# Substitutions in a nanobody designed against a DUF3024 family protein

The target is a DUF3024 family protein from Paraperlucidibaca. Its binding site lies mostly on beta strands, which present charged, polar and hydrophobic side chains.

Target sequence: MMDSRLQTRVKDHLDVLMADIRPQPSERKNHDFSYRLSEALFIIEKQEPHENSDVITSTPLVKVLHLEEPEAWALYVLNDESNWQAYETTSTAADLAQALVAVRSIIASKASEQLIGDNV

Starting nanobody (VHH): QVQLVESGGGSVQAGGSLRLSCAASGQTSNIDAMGWFRQAPGKEREGVAALDTITGNTYYADSVKGRFTVSLDNAKNTVYLQMNSLKPEDTALYYCAAGLNFGNILGGGSGWKYWGQGTQVTVSA

Backbone model:
Amino acid sequence: MMDSRLQTRVKDHLDVLMADIRPQPSERKNHDFSYRLSEALFIIEKQEPHENSDVITSTPLVKVLHLEEPEAWALYVLNDESNWQAYETTSTAADLAQALVAVRSIIASKASEQLIGDNV
Amino acid sequence: QVQLVESGGGSVQAGGSLRLSCAASGQTSNIDAMGWFRQAPGKEREGVAALDTITGNTYYADSVKGRFTVSLDNAKNTVYLQMNSLKPEDTALYYCAAGLNFGNILGGGSGWKYWGQGTQVTVSA
């Protein structure tokens, strides 16, 4: 599990990530991004508000698990059955910076898939 | 696969208490939400109380706030529902559920992949 100093470092990096990927405030009524963070892992999610409802749909995009001894970061994505599956391109990263490079790649890939695939 | 085993249901008089338990086993790494739903005869199933296992945040239906408490024992992968000050309108079949938090957690969406068989709670006047 991450100690409080590492959790603070992770939170700070995730806040920077959110600043980079969140749409302009005027577009947040259409979609947004957020994260969930625990002592063991973090999850990046896409949020889609509904126009005539207070309902917000959250779609998890990537889960990153902190491993100890040796320290590593395991990356997971959701498969078509909504089960977490190891991200085959980068299943583990040795440090947080490399994990976040992979996270950004996953987010970019999922945004592209959303525009092309789901509405057919 | 995840299996959910519920226990603790029964009959009580109004004002009484019950504690429901739900033990999860199997591939629990695919669970980041656990909770309780209920269905009374002739009514739609409704969310009662839920817990995001990642953040620890808890969620309650307005009708049970202050009376029910959901909690999790991570070591046993077991979620509990402590039900106090029970009322006849709490009479229902109570289901344990587990899955992913897709938002609107008490709304019962598709993130709830695994369901128990239900345990009856009956509250007499």
């Amino acid at each position: 599990m991450m100690d409080s100093r590492l959790q603070t470092r992770v939170k700070d990096h995730l806040d920077v990530l959110m600043a980079d990927i969140r749409p302009q405030p005027s577009e947040r009524k259409n979609h947004d991004f957020s994260y969930r963070l625990s002592e063991a892992l973090f999850i990046i999610e896409k949020q889609e508000p509904h126009e005539n409802s207070d309902v917000i749909t959250s779609t998890p995009l990537v889960k990153v698990l902190h491993l100890e001894e040796p320290e590593a970061w395991a990356l997971y994505v959701l498969n078509d059955e909504s089960n977490w599956q190891a991200y085959e391109t980068t299943s583990t990263a040795a440090d947080l910076a490399q994990a976040l490079v992979a996270v950004r790649s996953i987010i970019a890939s999922k945004a592209s898939e959303q525009l092309i695939g789901d509405n057919v | 696969q995840v299996q959910l085993v519920e226990s603790g249901g029964g009959s009580v008089q109004a004002g009484g208490s019950l504690r429901l338990s739900c033990a999860a086993s199997g591939q629990t790494s695919n669970i980041d939400a656990m909770g309780w739903f209920r269905q009374a005869p002739g009514k739609e199933r409704e969310g009662v109380a839920a817990l995001d296992t990642i953040t620890g945040n808890t969620y309650y239906a307005d009708s049970v706030k202050g009376r029910f408490t959901v909690s999790l024992d991570n070591a046993k992968n077991t979620v509990y529902l402590q039900m106090n000050s029970l009322k006849p309108e709490d009479t229902a079949l109570y289901y344990c559920a587990a899955g992913l938090n897709f938002g609107n957690i008490l709304g019962g969406g598709s993130g709830w992949k695994y369901w128990g068989q239900g345990t009856q709670v009956t509250v007499s006047a």

Residues are numbered sequentially along each chain, not by an antibody scheme. All structures and all changes in binding described here are computational estimates, not measurements.

The starting binder uses all three of its complementarity-determining regions (CDRs). CDR1 reaches target Arg36, Lys63, Asn83 and Trp84. CDR2 meets target Arg36, Leu41 and Ile43, while CDR3 lies against the target stretch from Val55 to Pro60 and the region around Ser82. Each trial modifies the working design, meaning the best design so far, and is compared with it.

## Trial 1: I54M

The I54M variant is predicted to lose affinity and is set aside. Binder Ile54, in CDR2, rests against target Arg36, Leu41 and Ile43, whereas the methionine variant cannot be placed reliably. Methionine is also hydrophobic, so the patch may prefer isoleucine's compact, branched shape.

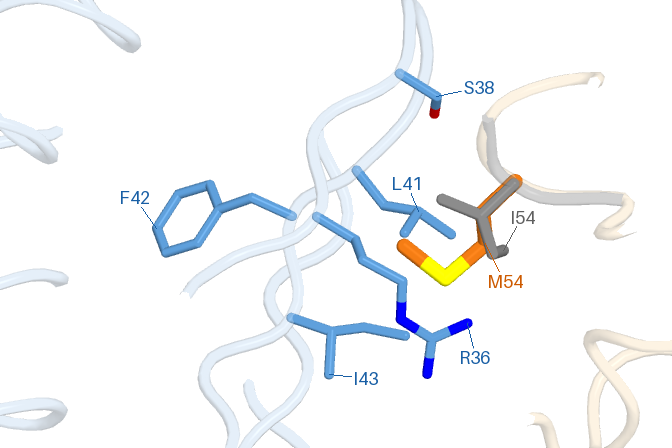
I54M laid onto the earlier pose, with the old side chain gray, the new one orange and target residues, including Arg36, Leu41 and Ile43, blue. The close-ups each come from a single predicted structure, whose polar contacts are dashed; the text counts only contacts that most of the models share.

## Trial 2: D32E

With D32E, the result is a looser predicted binder than the working design. Binder Asp32, in CDR1, forms a salt bridge, a pairing of opposite charges, with target Arg36. Glutamate keeps the charge but adds a methylene group. The extra reach may be unwelcome, although its contacts are uncertain.

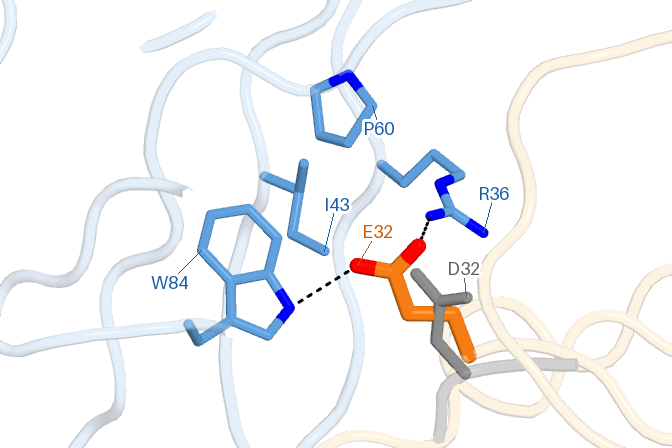
D32E beside target Arg36, Ile43, Pro60 and Trp84.

## Trial 3: F102Y

Introduced into the working design, F102Y produces a computed loss in binding. Binder Phe102, in CDR3, leans on target Pro60 and shares a backbone-to-backbone hydrogen bond with target Ser58. Tyrosine adds only a hydroxyl, and without a dependable model the reason for its cost is unclear.

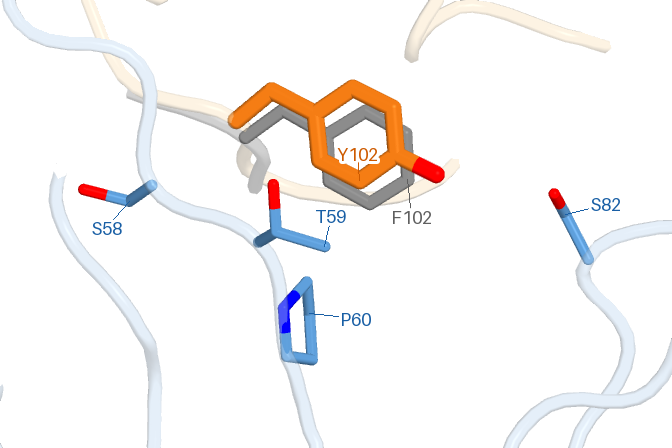
F102Y with target Ser58, Thr59, Pro60 and Ser82.

## Trial 4: S29T+F102I

Due to S29T+F102I, the predicted interaction is undermined. Binder Ser29, in CDR1, hydrogen-bonds through its backbone to target Lys63, while binder Phe102 engages target Ser58 and Pro60. Both replacements branch next to the backbone and could restrict loop shape, but their placement is uncertain and neither can be blamed alone.

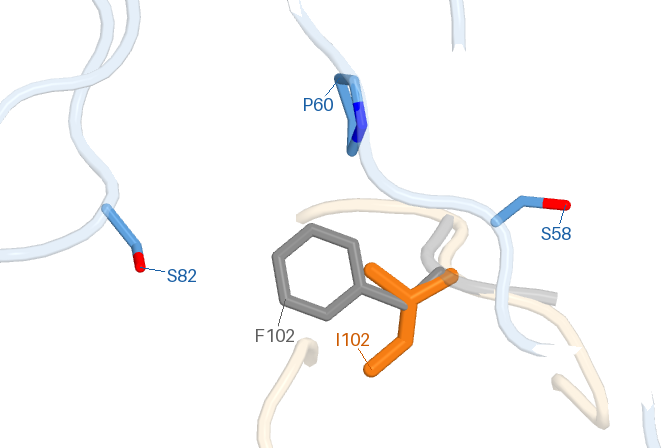
F102I near target Ser58, Pro60 and Ser82.

## Trial 5: D52N+F102L

Modeling suggests that D52N+F102L loosens binding. Asparagine removes the charge that lets binder Asp52, in CDR2, form a salt bridge with target Arg36, and leucine removes the ring lying against target Pro60. Either loss could matter, and no trustworthy new contacts are available to distinguish them.

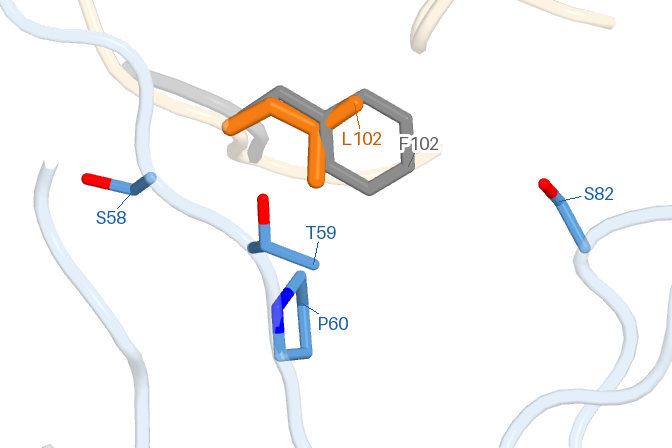
F102L laid onto the earlier pose, near target Ser58, Thr59 and Pro60.

## Trial 6: T28I+D32Y

Computationally, the binder carrying T28I+D32Y compares unfavorably with the working design. In CDR1, Thr28 has no persistent target contact, whereas Asp32 pairs with target Arg36. Replacing that small acid with a bulky neutral ring is a plausible cause, but the effects are not separated and the variant's geometry is unresolved.

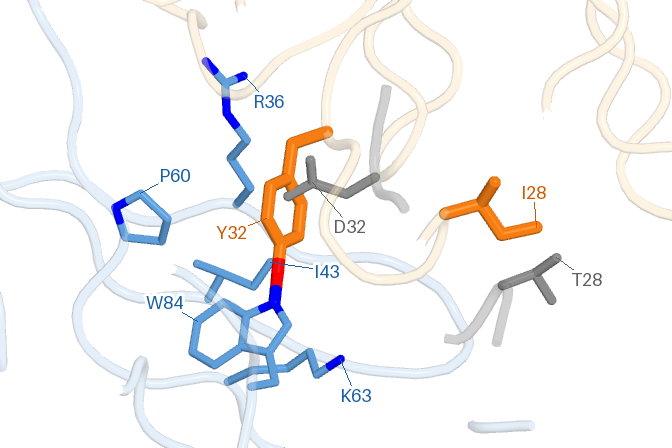
T28I+D32Y with target Arg36, Ile43, Lys63 and Trp84.

## Trial 7: I54L+F102L+G103E

The I54L+F102L+G103E variant is expected to lose affinity, so the starting sequence remains the working design. The leucines reshape side chains that meet the target's Leu41 patch and Pro60. Glutamate adds bulk and charge where binder Gly103 only grazes target Ile56 and Ser58. With no reliable pose, the cause stays open.

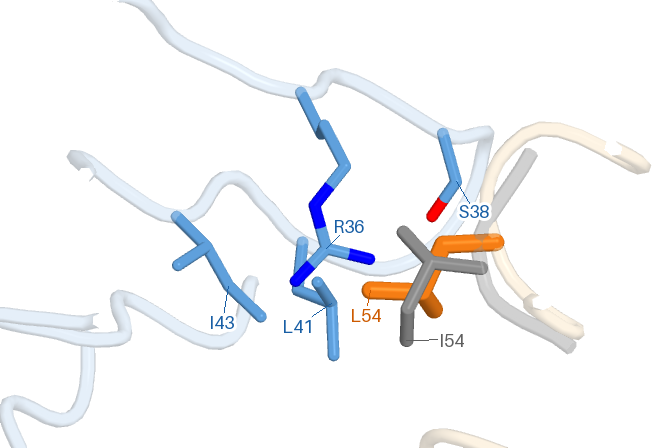
I54L beside target Arg36, Ser38, Leu41 and Ile43.

## Trial 8: S29A

S29A yields a tighter predicted binder and enters the working design. Like serine, binder Ala29 hydrogen-bonds to target Lys63 through its backbone. The serine hydroxyl therefore appears dispensable, though an unchanged contact does not explain the gain.

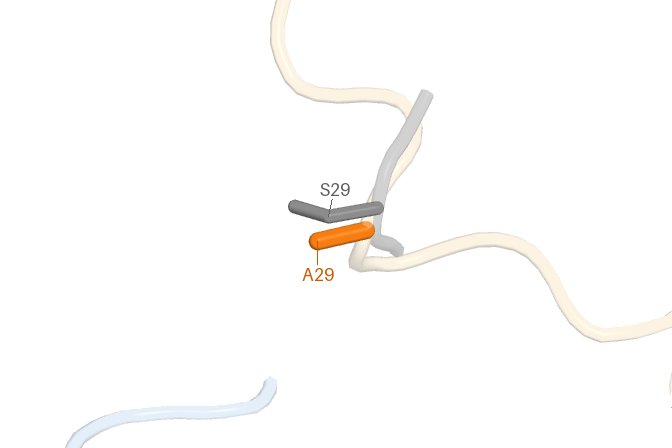
S29A, with no target residue near enough to be drawn.

## Trial 9: D32L+F102L+N104H

Introduced together, D32L+F102L+N104H produce a large predicted loss in binding. Binder position 32 gives up the charge that pairs with target Arg36, position 102 loses its ring at target Pro60, and histidine replaces CDR3 Asn104 against target Val55. The missing charge may contribute, but the new arrangement cannot be established.

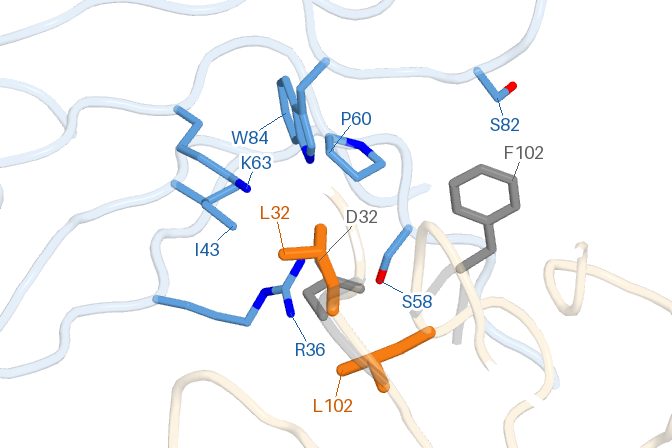
D32L+F102L laid onto the earlier pose, near target Arg36, Pro60, Lys63 and Trp84.

## Trial 10: F102L

With F102L alone, the computed interaction is weakened. This isolates the leucine substitution seen in earlier combinations. In the loop as it stands, the broad ring of binder Phe102 may cover target Pro60 better or help align the backbone with target Ser58. Where leucine settles is uncertain.

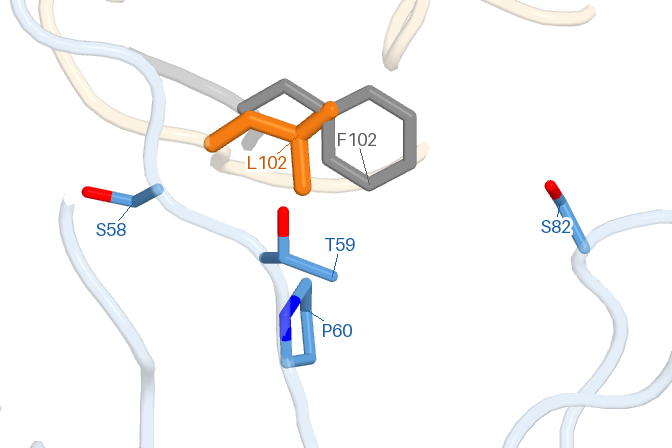
F102L with target Ser58, Thr59, Pro60 and Ser82.

## Trial 11: N30T

Modeling suggests that N30T greatly loosens binding. Binder Asn30, in CDR1, sits against target Asn83 and hydrogen-bonds to the backbone of target Trp84. Threonine is also polar, but it is shorter and lacks the amide, so it may fail to reach that backbone. No dependable structure confirms this.

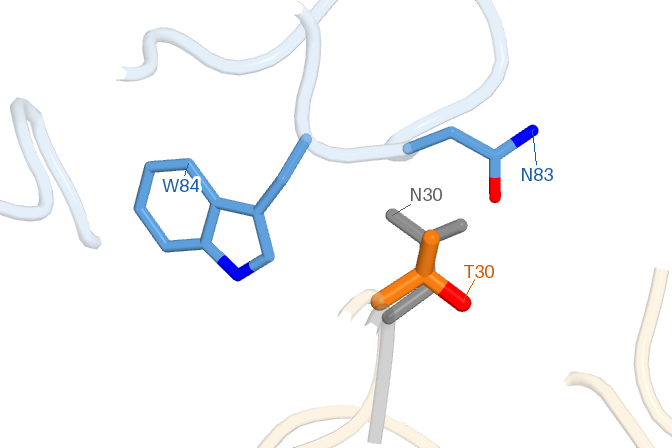
N30T laid onto the earlier pose, beside target Asn83 and Trp84.

## Trial 12: G103S

Computationally, the G103S variant binds far less favorably than the working design. Binder Gly103 only brushes target Ile56 and Ser58, and the serine cannot be located reliably, so contacts explain little. Glycine allows unusual backbone angles and close spacing, which may matter with its present neighbors.

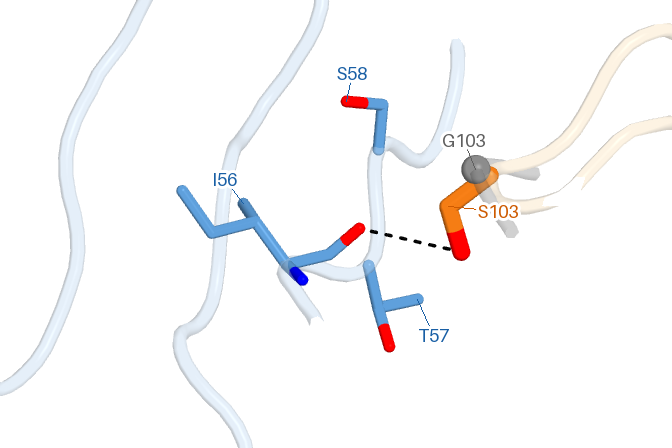
G103S alongside target Ile56, Thr57 and Ser58.

## Trial 13: N104D

The N104D variant is predicted to gain affinity, and the substitution joins S29A in the working design. Binder Asp104 rests against target Val55 just as asparagine does. Their shapes are similar, so the added negative charge may be responsible, but no new contact accounts for the gain.

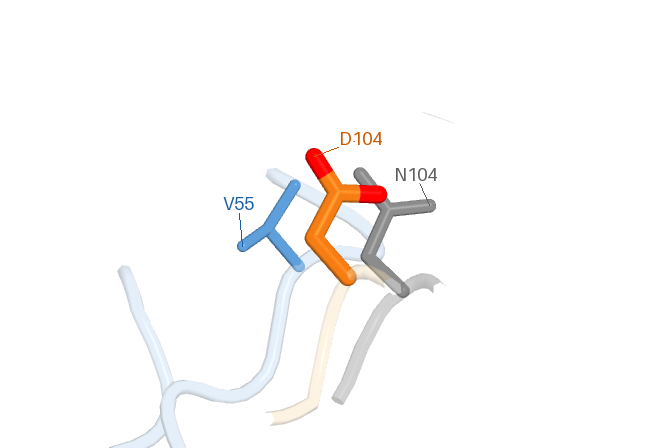
N104D next to target Val55.

## Trial 14: F102R+G103S+D104I

F102R+G103S+D104I gives a much looser predicted binder and is discarded. This CDR3 segment runs along the target from Val55 to Pro60. Exchanging its ring for arginine and its acid for isoleucine alters both shape and charge, but the resulting complex is too uncertain to show which matters.

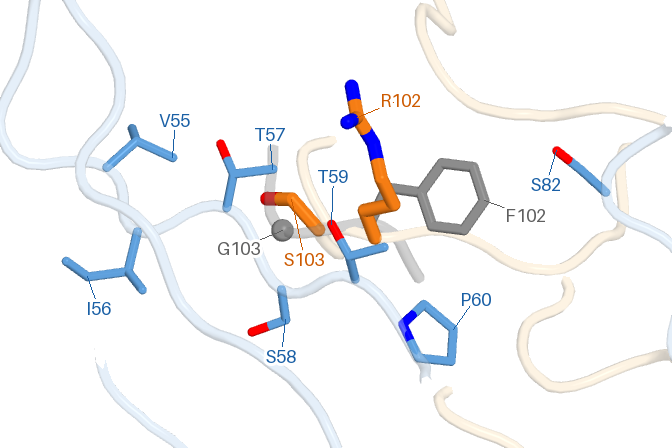
F102R+G103S along target Val55 through Pro60, with Ser82.

## Trial 15: T55V+F102L+G103S

Introduced into the working design, T55V+F102L+G103S produces a predicted gain in binding, and all three substitutions are kept. Binder Val55, in CDR2, preserves threonine's packing against target Arg36. Binder Leu102 makes no lasting contact, but Ser103 now lies against target Thr57 and Ser58 and hydrogen-bonds to the Ser58 backbone.

Other contacts shift too. Binder Asp32 trades its salt bridge with target Arg36 for a backbone hydrogen bond to that residue, and gains a salt bridge with target Lys63 and a hydrogen bond to target Trp84. Binder Leu100 leaves target Ser82, and binder Asp104 leaves target Val55.

F102L and G103S each lower predicted affinity alone in an earlier working design, so context evidently matters. Together they may let CDR3 settle differently, although T55V or the presence of Asp104 could also contribute.

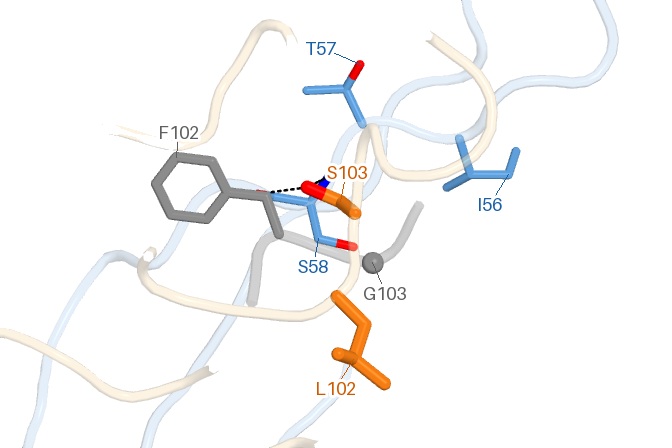
F102L+G103S, with the old binder laid onto the new pose, beside target Ile56, Thr57 and Ser58.

## Trial 16: A29F+D104G

Due to A29F+D104G, the predicted interaction is greatly reinforced, and both are carried forward. By this stage, binder Ala29 only skims target Lys63 and Trp84. Phe29 makes a backbone hydrogen bond to Lys63 and nestles against target Lys63, Tyr76 and Trp84, whose hydrocarbon chain and rings suit an aromatic partner. Binder Asp32 also gains packing against target Ile43.

Binder Asp104 has only a glancing contact with target Thr57, and Gly104 has no consistent partner. The new ring is thus the more visible explanation, but glycine could help by relaxing CDR3, and neither substitution is tested alone.

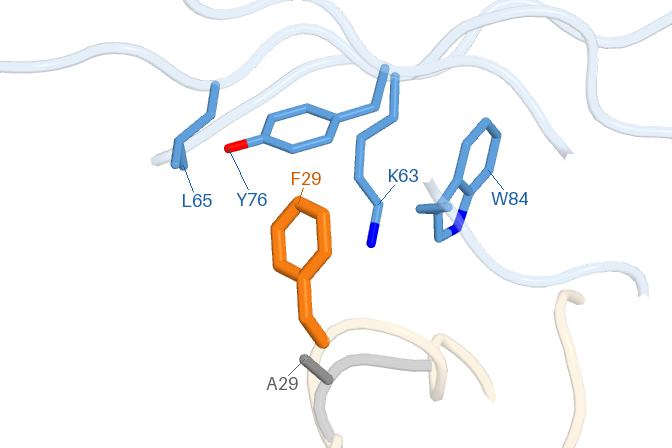
A29F with target Lys63, Leu65, Tyr76 and Trp84.

## Trial 17: N101W

The modeled complex suggests that N101W sharply loosens binding, so it is dropped. Binder Asn101, in CDR3, rests on target Ser58 and hydrogen-bonds to its backbone and to target Glu45. Tryptophan replaces these contacts with packing against target Arg36.

Binder Asp32 and Leu100 also lose their backbone hydrogen bonds to Arg36, and Asp32 leaves target Ile43. Binder Ser103 gains contacts with target Ile56 and Thr57, apparently too little to offset the bulky ring's disruption of the polar network.

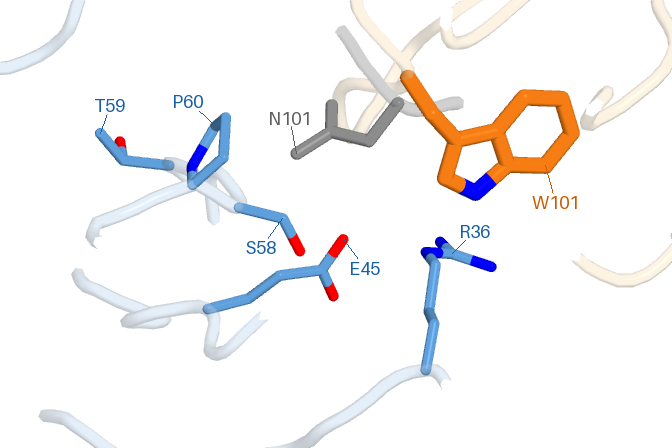
N101W among target Arg36, Glu45, Ser58 and Pro60.

## Trial 18: I54Y

Computationally, the binder carrying I54Y binds far less favorably, and Ile54 stays. Tyrosine may be too large or polar for the patch formed by target Arg36, Leu41 and Ile43, although its placement is unreliable. Together with I54M, this suggests a preference for compact hydrophobic packing.

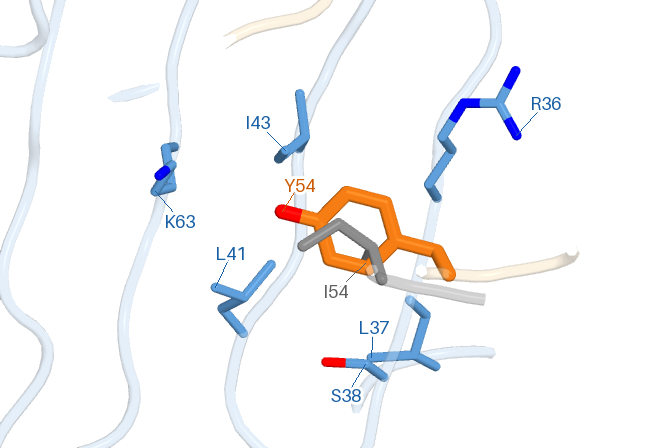
I54Y near target Arg36, Leu41, Ile43 and Lys63.

## The resulting design

The best design is that of trial 16, with predicted binding far better than the start. It carries S29F+T55V+F102L+G103S+N104G relative to the starting nanobody.

Final sequence: QVQLVESGGGSVQAGGSLRLSCAASGQTFNIDAMGWFRQAPGKEREGVAALDTIVGNTYYADSVKGRFTVSLDNAKNTVYLQMNSLKPEDTALYYCAAGLNLSGILGGGSGWKYWGQGTQVTVSA

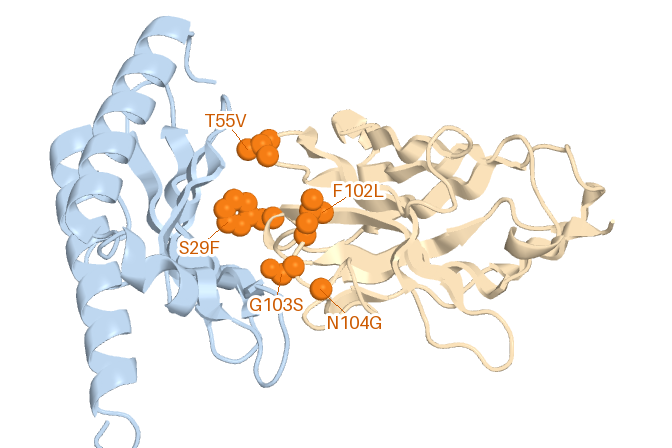
The whole final complex, with the target pale blue, the binder pale orange and side chains that differ from the start as orange spheres.

## What this target wants from a binder

In CDR1, the predictions favor an aromatic ring at position 29 against target Lys63, Tyr76 and Trp84, though this is tested only alongside Gly104. They also favor asparagine at 30, reaching the target's Trp84 backbone, and a short acid at 32, paired with target Lys63.

In CDR2, the favored design surrounds target Arg36. Binder Asp52 complements its charge while Ile54 and Val55 pack against it, with Ile54 also covering target Leu41 and Ile43.

In CDR3, the models favor small polar side chains along the target strand: binder Asn101 and Ser103 both bond to the Ser58 backbone, and Asn101 also reaches target Glu45. Ser103 is favored only in the company of binder Leu102 and Val55. Binder Leu100 packs against target Pro60, Leu78 and Trp84, and binder Lys113 and Tyr114 hydrogen-bond to target Asn83, but alternatives at these positions are untested.

The predictions argue against threonine at binder position 30, glutamate at 32, methionine or tyrosine at 54, and tryptophan at 101. They favor adding bulk where a matching surface awaits, preserving hydrogen bonds to the target backbone, and judging neighboring loop substitutions together.